# Antibody changes against an Lcl C-terminal domain-containing protein

The target is an Lcl C-terminal domain-containing protein from unclassified Limnohabitans.

Target sequence: MLKSMFKILTVSALPLLLLAGCERYESLPQCSSFLDTGHPVTLQLDPNGSALDKAEGLRWYRCSAGQRFSNAQCVGDAIELPRQEALAYATEFAARAGQPWRLPTVGEMATLKQDHCTNPALDTRVFPSIQITNYWTSSTSLNGPSMGCTVYTFNGNSICKEVVTQKRPFLLVMDAKP

Starting antibody Fv, numbered sequentially along each chain: VH: QVQLQESGPGLVAPSQSLSITCTVSGFFLEENQMNWVRQPPGKGLEWLGMIGVRGITAYNSALKSRLSISKDNSKSQVFLKMNSLHTDDTARYYCARLSGSKLLYWGQGTTVTVSS VL: DIVLTQSPASLSASVGETVTITCRASGNVKSLLAWYQQKQGKSPQLLVYYAKHLEDGVPSRFSGSGSGTQYSLKINSLQPDDFGSYYCQHSYDGITFGGGTKLEIK

The predicted pose of the binder on its target:
């Protein structure tokens, strides 16, 4: 019924109903469905639960912090922390692992963003248990010390007005050797 | 609105250096890999190199010893420098933004002629 | 470095014909292959990414196919606007372009 009324649009410009922002935008598909149609995995997946981005010199842990990678899946619950505690967690994790794991910056998270799909806008073949929520980054906010930057994994966009006491999950990344 | 614009010297003598600036708007260099591509007159596209989100560079192996790519995130500018110019370096020079694994956004390019 | 070899280097065709351009890689590029159209005096424009997926706004008469080391761009029912140069490009372990194919009206 509403679809047939679109033909009236050229005549009356039914302004409040049709022009009232009946937004005729194409919603993007879910990335799991979109990428399942022959899109290659662009990161090099390792059996130890890491993924290498050779172009950016980054190695990602494939699970949210607090989860363990086992049998191509992420086991356990993701840890959700205020920003300072997330940074401290990564420092302690790096020390225990003997590897320089850390929180990613907004720019580093942006390298994971998918352009043609959402919900989440990340490749779940690389991050099989990624939550659809705001993830902490190590980037500082220009909105003052009580704010931090997150990436909203639904669409992959950054938000730098997150109150630092909010409990959020986070990813771990390290520099890959040059 | 994504925009890229190259600005270069036009005419340069052999053995000197080339410097080209790509000025961008509508996106952040901190979040996007940038690439340089050239095209000699009547010839194909040749990738020159890239600068990544973190400032890591990679270069065309045949030209690597003569190329330097840098950027200034605060000015939204990417820089290409090429030393020891030859007449064969005459080309149109483009900057392009990588999106996924594809070069989706291109500048108009700037022509550089290397001539004595 | 992976080398991309396009063929043919040039091609003459009439409006309404169907043409195929090939791109052979010297090593497996894992379908990380794109196709570009360049009209004279213009910047390259993306047509196909990941070997077979059309960029938004590209007419459906364009199609890409292939995997591994062999890739093709097919243009059905050529239109006057399709004449120009075509390039393949891989992004597996760096970036390289093919030598190009010039498509001319017959």
């Amino acid at each position: 019924m509403l679809k047939s009324m679109f033909k009236i649009l050229t005549v009356s410009a039914l302004p409040l109903l049709l022009l009232a922002g009946c937004e005729r935008y194409e919603s993007l598909p879910q990335c799991s469905s979109f990428l399942d149609t022959g899109h290659p995995v662009t990161l090099q997946l390792d059996p130890n639960g890491s993924a290498l981005d050779k172009a950016e010199g980054l190695r990602w842990y494939r699970c949210s912090a607090g989860q363990r990678f086992s049998n191509a899946q992420c086991v356990g619950d993701a840890i959700e922390l205020p920003r300072q505690e997330a940074l401290a967690y990564a420092t302690e994790f790096a020390a225990r692992a003997g590897q320089p794991w850390r929180l990613p910056t907004v720019g580093e998270m942006a390298t994971l963003k998918q352009d043609h799909c959402t919900n989440p806008a990340l490749d779940t073949r690389v991050f099989p248990s990624i939550q659809i929520t705001n993830y902490w980054t190590s980037s500082t906010s220009l909105n003052g010390p009580s704010m931090g930057c997150t990436v909203y994994t639904f669409n992959g966009n950054s938000i730098c007005k997150e109150v630092v006491t909010q409990k959020r999950p986070f990813l771990l990344v390290m520099d890959a050797k040059p | 609105q994504v925009q890229l614009q190259e600005s270069g010297p036009g005419l340069v003598a052999p053995s000197q250096s080339l410097s080209i600036t790509c000025t961008v708007s509508g996106f952040f260099l901190e979040e996007n890999q940038m690439n340089w591509v050239r095209q000699p007159p009547g010839k194909g596209l040749e990738w020159l190199g890239m600068i990544g989100v973190r400032g890591i560079t990679a270069y065309n192996s045949a030209l690597k010893s003569r190329l330097s790519i840098s950027k200034d995130n605060s000015k939204s500018q990417v820089f290409l420098k090429m030393n020891s110019l030859h007449t064969d370096d005459t080309a149109r020079y483009y900057c392009a933004r990588l999106s996924g694994s594809k070069l989706l956004y291109w500048g108009q390019g700037t022509t550089v002629t290397v001539s004595s | 470095d992976i080398v991309l070899t396009q063929s043919p280097a040039s091609l003459s065709a009439s409006v309404g014909e169907t043409v195929t351009i090939t791109c052979r890689a010297s090593g497996n590029v894992k379908s990380l292959l794109a196709w570009y159209q360049q009209k004279q005096g213009k910047s390259p424009q993306l047509l196909v990414y990941y070997a077979k997926h059309l960029e938004d706004g590209v007419p459906s008469r364009f199609s890409g196919s292939g995997s591994g080391t062999q890739y093709s761009l097919k243009i059905n029912s050529l239109q006057p606007d399709d004449f120009g140069s075509y390039y393949c490009q891989h992004s597996y372990d760096g970036i390289t372009f093919g030598g190009g194919t010039k498509l001319e009206i017959k």

All structures here, and all verdicts on whether a change helps or harms binding, are computed rather than measured.

## CDR-H3 and the light-chain face

Q: Does heavy-chain p.Ser99Gly / light-chain p.Tyr50Met strengthen predicted binding to the target?

A: No, predicted binding gets much weaker. In the starting design, heavy-chain Ser99 hydrogen bonds to target Asp115, and light-chain Tyr50 lies against target His39, Pro40 and Thr42. Glycine has no hydroxyl to offer, and methionine replaces a broad ring with a flexible chain. The variant cannot be placed reliably on the target, and either loss could be responsible. The starting design remains the parent, the best design so far, on which each variant is built.

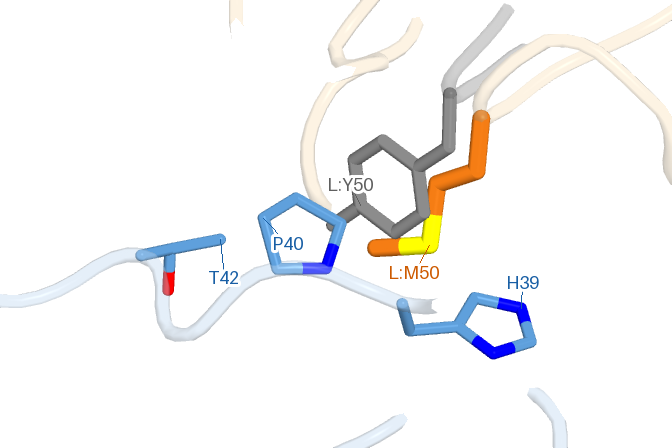
Light-chain p.Tyr50Met beside target His39, Pro40 and Thr42, with the old side chain in gray, the new one in orange and target residues in blue. Dashes in these pictures mark polar contacts in a single prediction; the text counts only contacts that most of the models share.

Q: Suppose heavy-chain p.Gly100Asn is introduced. What happens to binding?

A: It is predicted to improve greatly. Gly100, in CDR-H3, only grazes target Asp115. Asparagine rests against that residue and hydrogen bonds to the backbone of target Lys113 and Asp115. Heavy-chain Lys102 and light-chain Tyr49 also make new contacts with target His116. A short amide suits exposed backbone groups and probably anchors the antibody to this target loop. The variant becomes the parent.

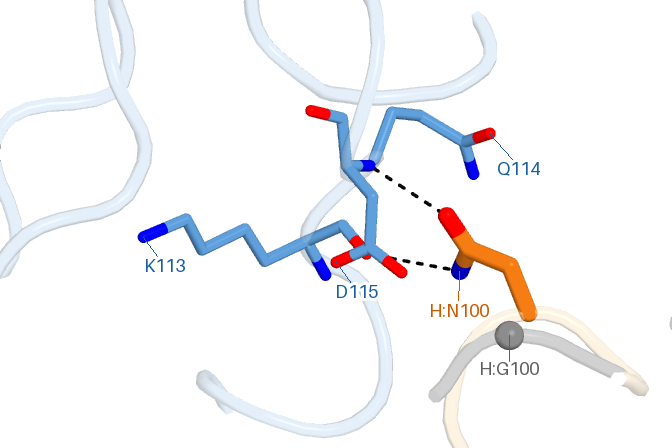
Heavy-chain p.Gly100Asn with target Lys113, Gln114 and Asp115.

Q: In which direction does light-chain p.Leu32Arg / p.Tyr49Asn shift affinity?

A: Downward; predicted affinity drops sharply. In CDR-L1, arginine keeps leucine's contact with target Pro40 and adds packing and a backbone hydrogen bond at target Thr42. Framework Tyr49, however, packs against and hydrogen bonds to target His116, whereas asparagine makes no lasting contact. Light-chain His53 also trades its hydrogen bond to target His39 for contact with target Phe34. Losing the tyrosine is a plausible cause, though arginine may contribute. Neither change is kept.

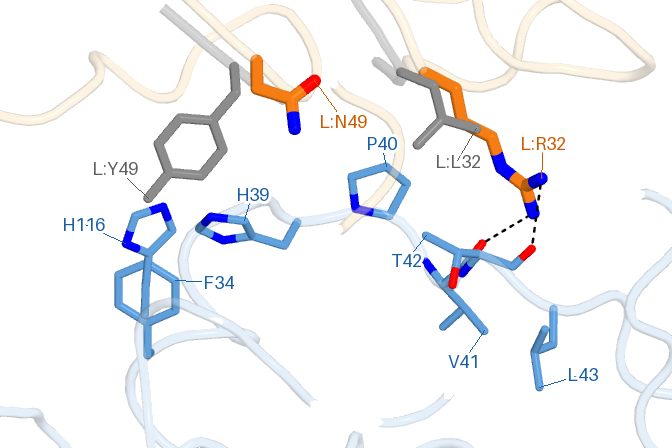
Light-chain p.Leu32Arg / p.Tyr49Asn with target residues including Pro40, Thr42 and His116.

Q: Relative to the parent, is light-chain p.Lys30Phe / p.Tyr49Leu expected to raise or lower binding?

A: Lower it, and by a wide margin. Lys30, in CDR-L1, only brushes target Pro40, while Tyr49 holds target His116. Leucine is hydrophobic but has neither tyrosine's reach nor its hydroxyl. No dependable model of the complex emerges, so the new contacts are unknown and the blame cannot be divided. The parent stands.

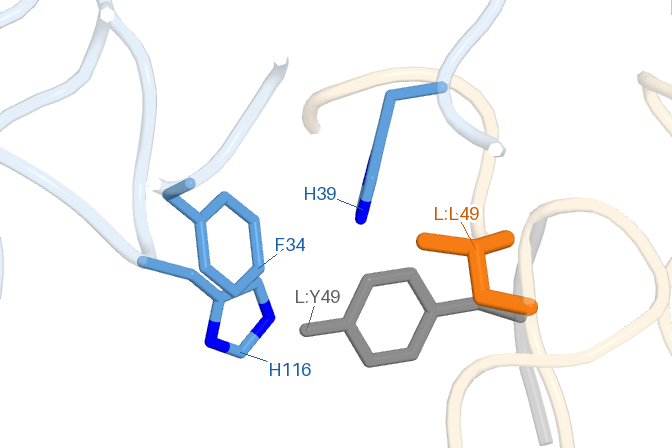
Light-chain p.Tyr49Leu with target Phe34, His39 and His116.

## CDR-L3 and the first two heavy-chain loops

Q: Does light-chain p.Tyr92Asp strengthen binding?

A: No, predicted binding stays about the same. Neither tyrosine nor aspartate at this CDR-L3 position touches the target consistently, which probably explains why such different side chains are interchangeable. Light-chain His53 picks up contact with target Phe34, with no evident benefit. The change is not adopted.

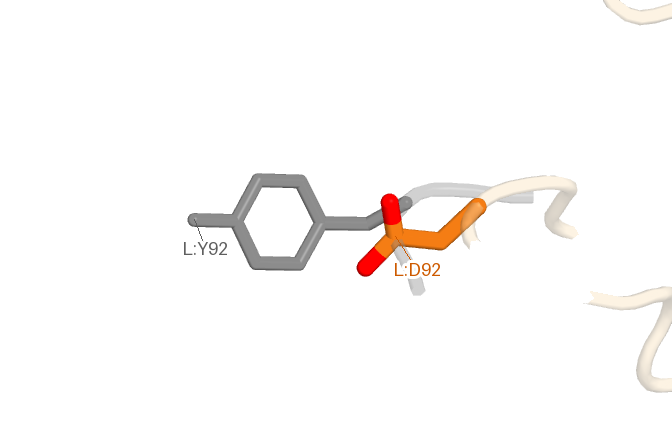
Light-chain p.Tyr92Asp, with no target residue near enough to be drawn.

Q: Suppose the parent receives heavy-chain p.Glu30Ala / p.Gly52Phe. How does binding respond?

A: It is predicted to weaken severely. Position 30, in CDR-H1, skims target Gly107 as either glutamate or alanine. In CDR-H2, Gly52 hardly meets target Glu56, whereas phenylalanine presses against target Ala55, Glu56 and Gly57. Added contact need not mean a better fit: the ring may crowd the place where heavy-chain Val53 and Arg54 hydrogen bond to the target, or the loop may need glycine's flexibility. The loss of Glu30 could also matter. Both changes are dropped.

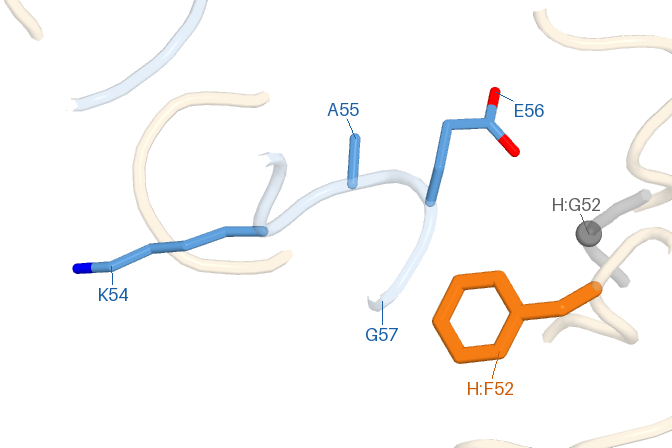
Heavy-chain p.Gly52Phe with target Lys54, Ala55, Glu56 and Gly57.

## Around the target's histidines and Pro40

Q: Which way does light-chain p.His53Glu move affinity?

A: Upward; affinity is predicted to rise. His53, in CDR-L2, packs against and hydrogen bonds to target His39. Glutamate does both and also lies against target Phe34. A carboxylate is a good acceptor for a histidine's NH group, so it may simply be the better partner for His39. The variant becomes the parent, carrying heavy-chain Asn100 forward.

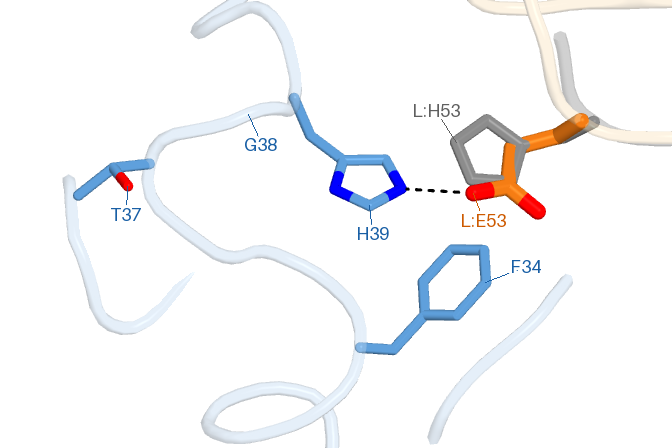
Light-chain p.His53Glu with target Phe34, Thr37, Gly38 and His39.

Q: Compared with this parent, is light-chain p.Tyr49Ile expected to raise or lower binding?

A: Lower it, very substantially. Tyr49 here packs against target Phe34 and His116 and hydrogen bonds to the latter. Isoleucine keeps no stable hold on the target, and light-chain Glu53 loses touch with Phe34 too. This single change shows that replacing the tyrosine is enough for a large predicted loss. Together with the asparagine and leucine variants, it suggests that the site needs a long aromatic side chain, perhaps with its hydroxyl. Tyr49 stays.

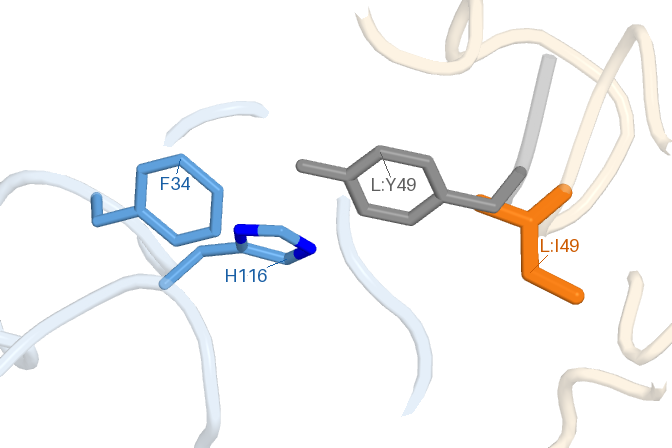
Light-chain p.Tyr49Ile with target Phe34 and His116.

Q: Does heavy-chain p.Lys102Arg / light-chain p.Leu32Ile strengthen binding?

A: Yes, it strengthens predicted binding. Heavy-chain Arg102 preserves the salt bridge to target Asp115 but gives up lysine's contacts with target His116, and heavy-chain Asn100 no longer packs against Asp115. Light-chain Ile32 extends leucine's contact with target Pro40 to Thr42. Arginine's flat charged group may pair better with the aspartate, or isoleucine's branching may fit more snugly, but neither can be credited separately. Both enter the parent.

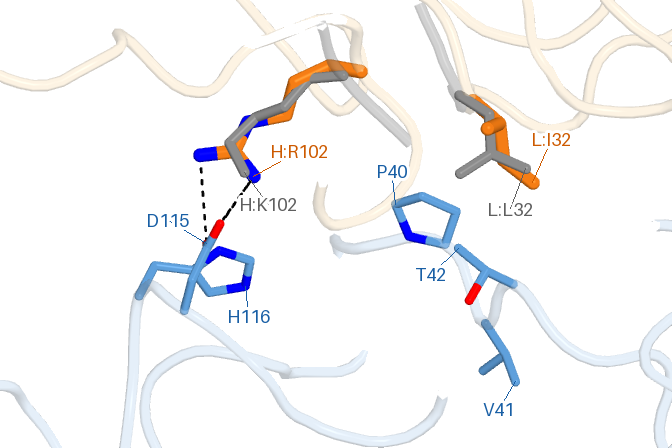
Heavy-chain p.Lys102Arg / light-chain p.Leu32Ile with target residues including Pro40, Thr42, Asp115 and His116.

Q: Suppose light-chain p.Glu53Asp is made. What becomes of binding?

A: Little change is predicted. The shorter aspartate keeps the hydrogen bond to target His39 but loses glutamate's packing against that residue and target Phe34. This suggests that the carboxylate matters more than the packing. The parent retains Glu53.

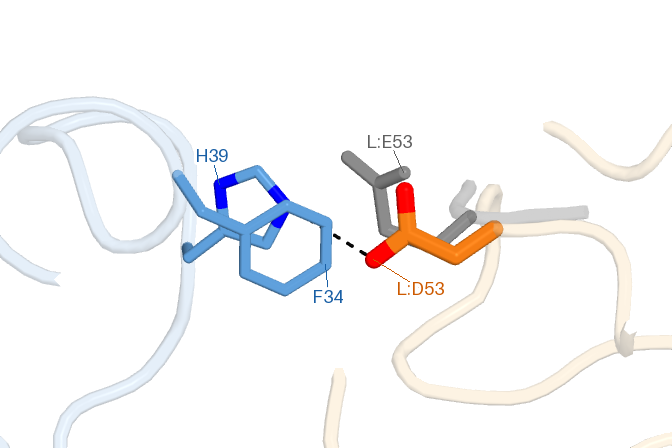
Light-chain p.Glu53Asp with target Phe34 and His39.

Q: In which direction does light-chain p.Tyr50Lys push affinity?

A: Downward; the predicted fall is steep. Tyr50, in CDR-L2, covers target Pro40 and Thr42, and with lysine there the antibody finds no convincing position on the target. Aromatic rings stack well on proline, and a flexible, charged chain probably cannot supply that surface. The earlier variant containing methionine here fits the same reading. Tyr50 is retained.

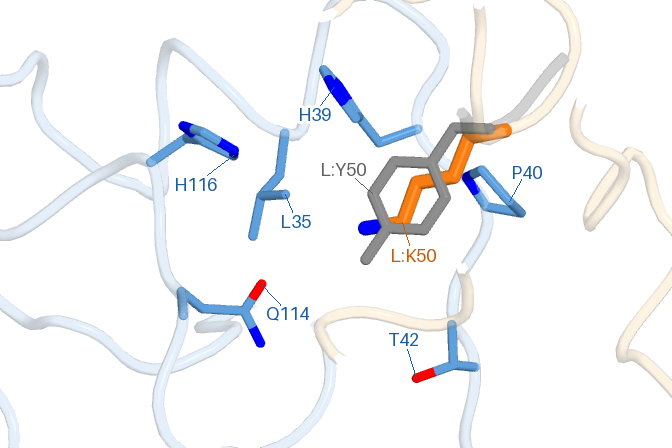
Light-chain p.Tyr50Lys with target residues including His39, Pro40 and Thr42.

Q: Relative to the parent, is light-chain p.Ile32Phe expected to raise or lower binding?

A: Lower it, by a large amount. Phenylalanine touches target Pro40 and Thr42 just as isoleucine does. Heavy-chain Arg54 even gains a backbone hydrogen bond with target Glu56, and light-chain Tyr50 gains contact with target His39. The contacts therefore do not explain the loss. The site may prefer a compact side chain, which would also fit the variant containing arginine here. Ile32 stays.

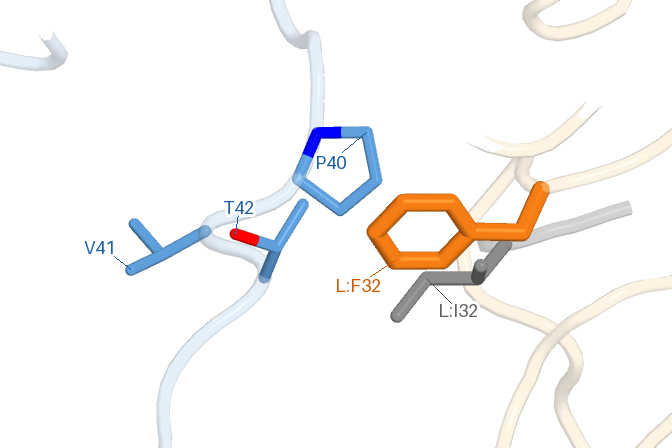
Light-chain p.Ile32Phe with target Pro40, Val41 and Thr42.

## The rim near Pro40 and Thr42

Q: Does light-chain p.Lys30Phe, on its own, strengthen binding?

A: No, predicted binding gets weaker. Phenylalanine, like lysine, makes only glancing contact with target Pro40, and neighbouring light-chain Ser31 loses its packing on that proline. The ring may disturb CDR-L1 while gaining nothing itself. This change may thus have contributed to the larger drop when paired with light-chain p.Tyr49Leu. It is not kept.

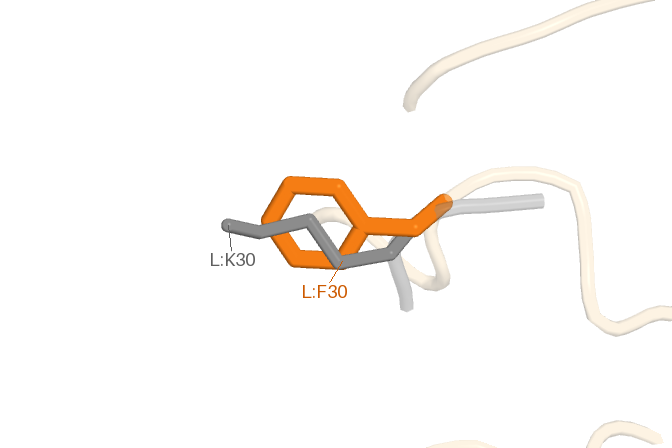
Light-chain p.Lys30Phe, with no target residue within drawing range.

Q: Suppose heavy-chain p.Ser101Gln is introduced. What happens to binding?

A: Hardly anything, by prediction. Ser101, in CDR-H3, scarcely reaches target Thr42, while the longer glutamine packs against it. That contact may be too slight to repay the cost of ordering a flexible side chain. The parent keeps serine.

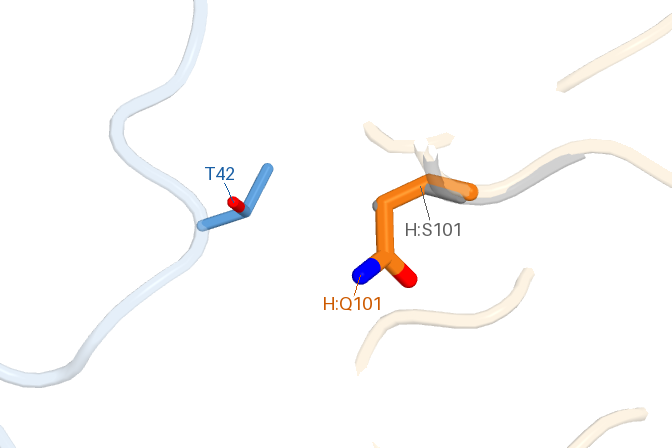
Heavy-chain p.Ser101Gln with target Thr42.

## What the target wants

The best design combines heavy-chain p.Gly100Asn / p.Lys102Arg with light-chain p.Leu32Ile / p.His53Glu. It is predicted to bind far better than the starting antibody, and its interface is modelled with confidence.

Its sequence: VH: QVQLQESGPGLVAPSQSLSITCTVSGFFLEENQMNWVRQPPGKGLEWLGMIGVRGITAYNSALKSRLSISKDNSKSQVFLKMNSLHTDDTARYYCARLSNSRLLYWGQGTTVTVSS VL: DIVLTQSPASLSASVGETVTITCRASGNVKSILAWYQQKQGKSPQLLVYYAKELEDGVPSRFSGSGSGTQYSLKINSLQPDDFGSYYCQHSYDGITFGGGTKLEIK

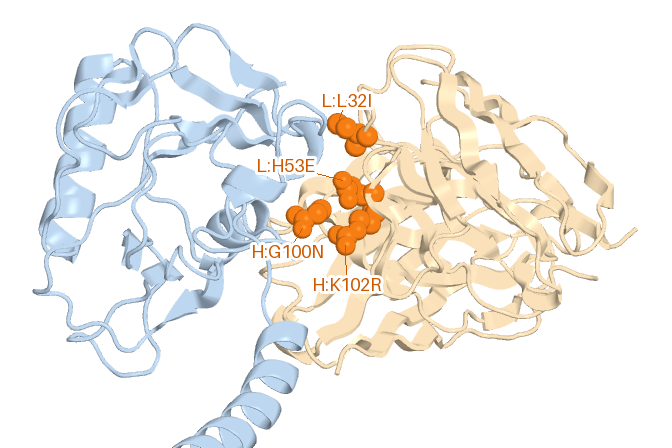
The whole final complex, with the target in pale blue, the antibody in pale orange and side chains that differ from the start as orange spheres.

Along target Lys113 to Asp115, the predictions favor polar partners on the heavy chain. Asn100 bonds to the backbone and gives the largest predicted gain, while Ser99 and a positive residue at 102 engage Asp115.

On the light chain, they favor tyrosine at 49 against target His116 and tyrosine at 50 over target Pro40 and Thr42. Position 32 suits a compact aliphatic residue such as isoleucine, and position 53 suits either acidic residue, facing target His39.

Other contacts are present in both the starting and best designs, though no variant tests them directly. Heavy-chain Val53 and Arg54 hydrogen bond around target Glu56, Arg54 forms salt bridges with target Glu108 and Asp175, and light-chain Asp93 pairs with target Lys54.

The predictions argue against replacing light-chain Tyr49 or Tyr50 with non-aromatic residues, and against phenylalanine at light-chain 30 or 32. Bulk at heavy-chain 52 is also suspect, although it appears only alongside another change. The substitutions tried at light-chain 92 and heavy-chain 101 make little predicted difference.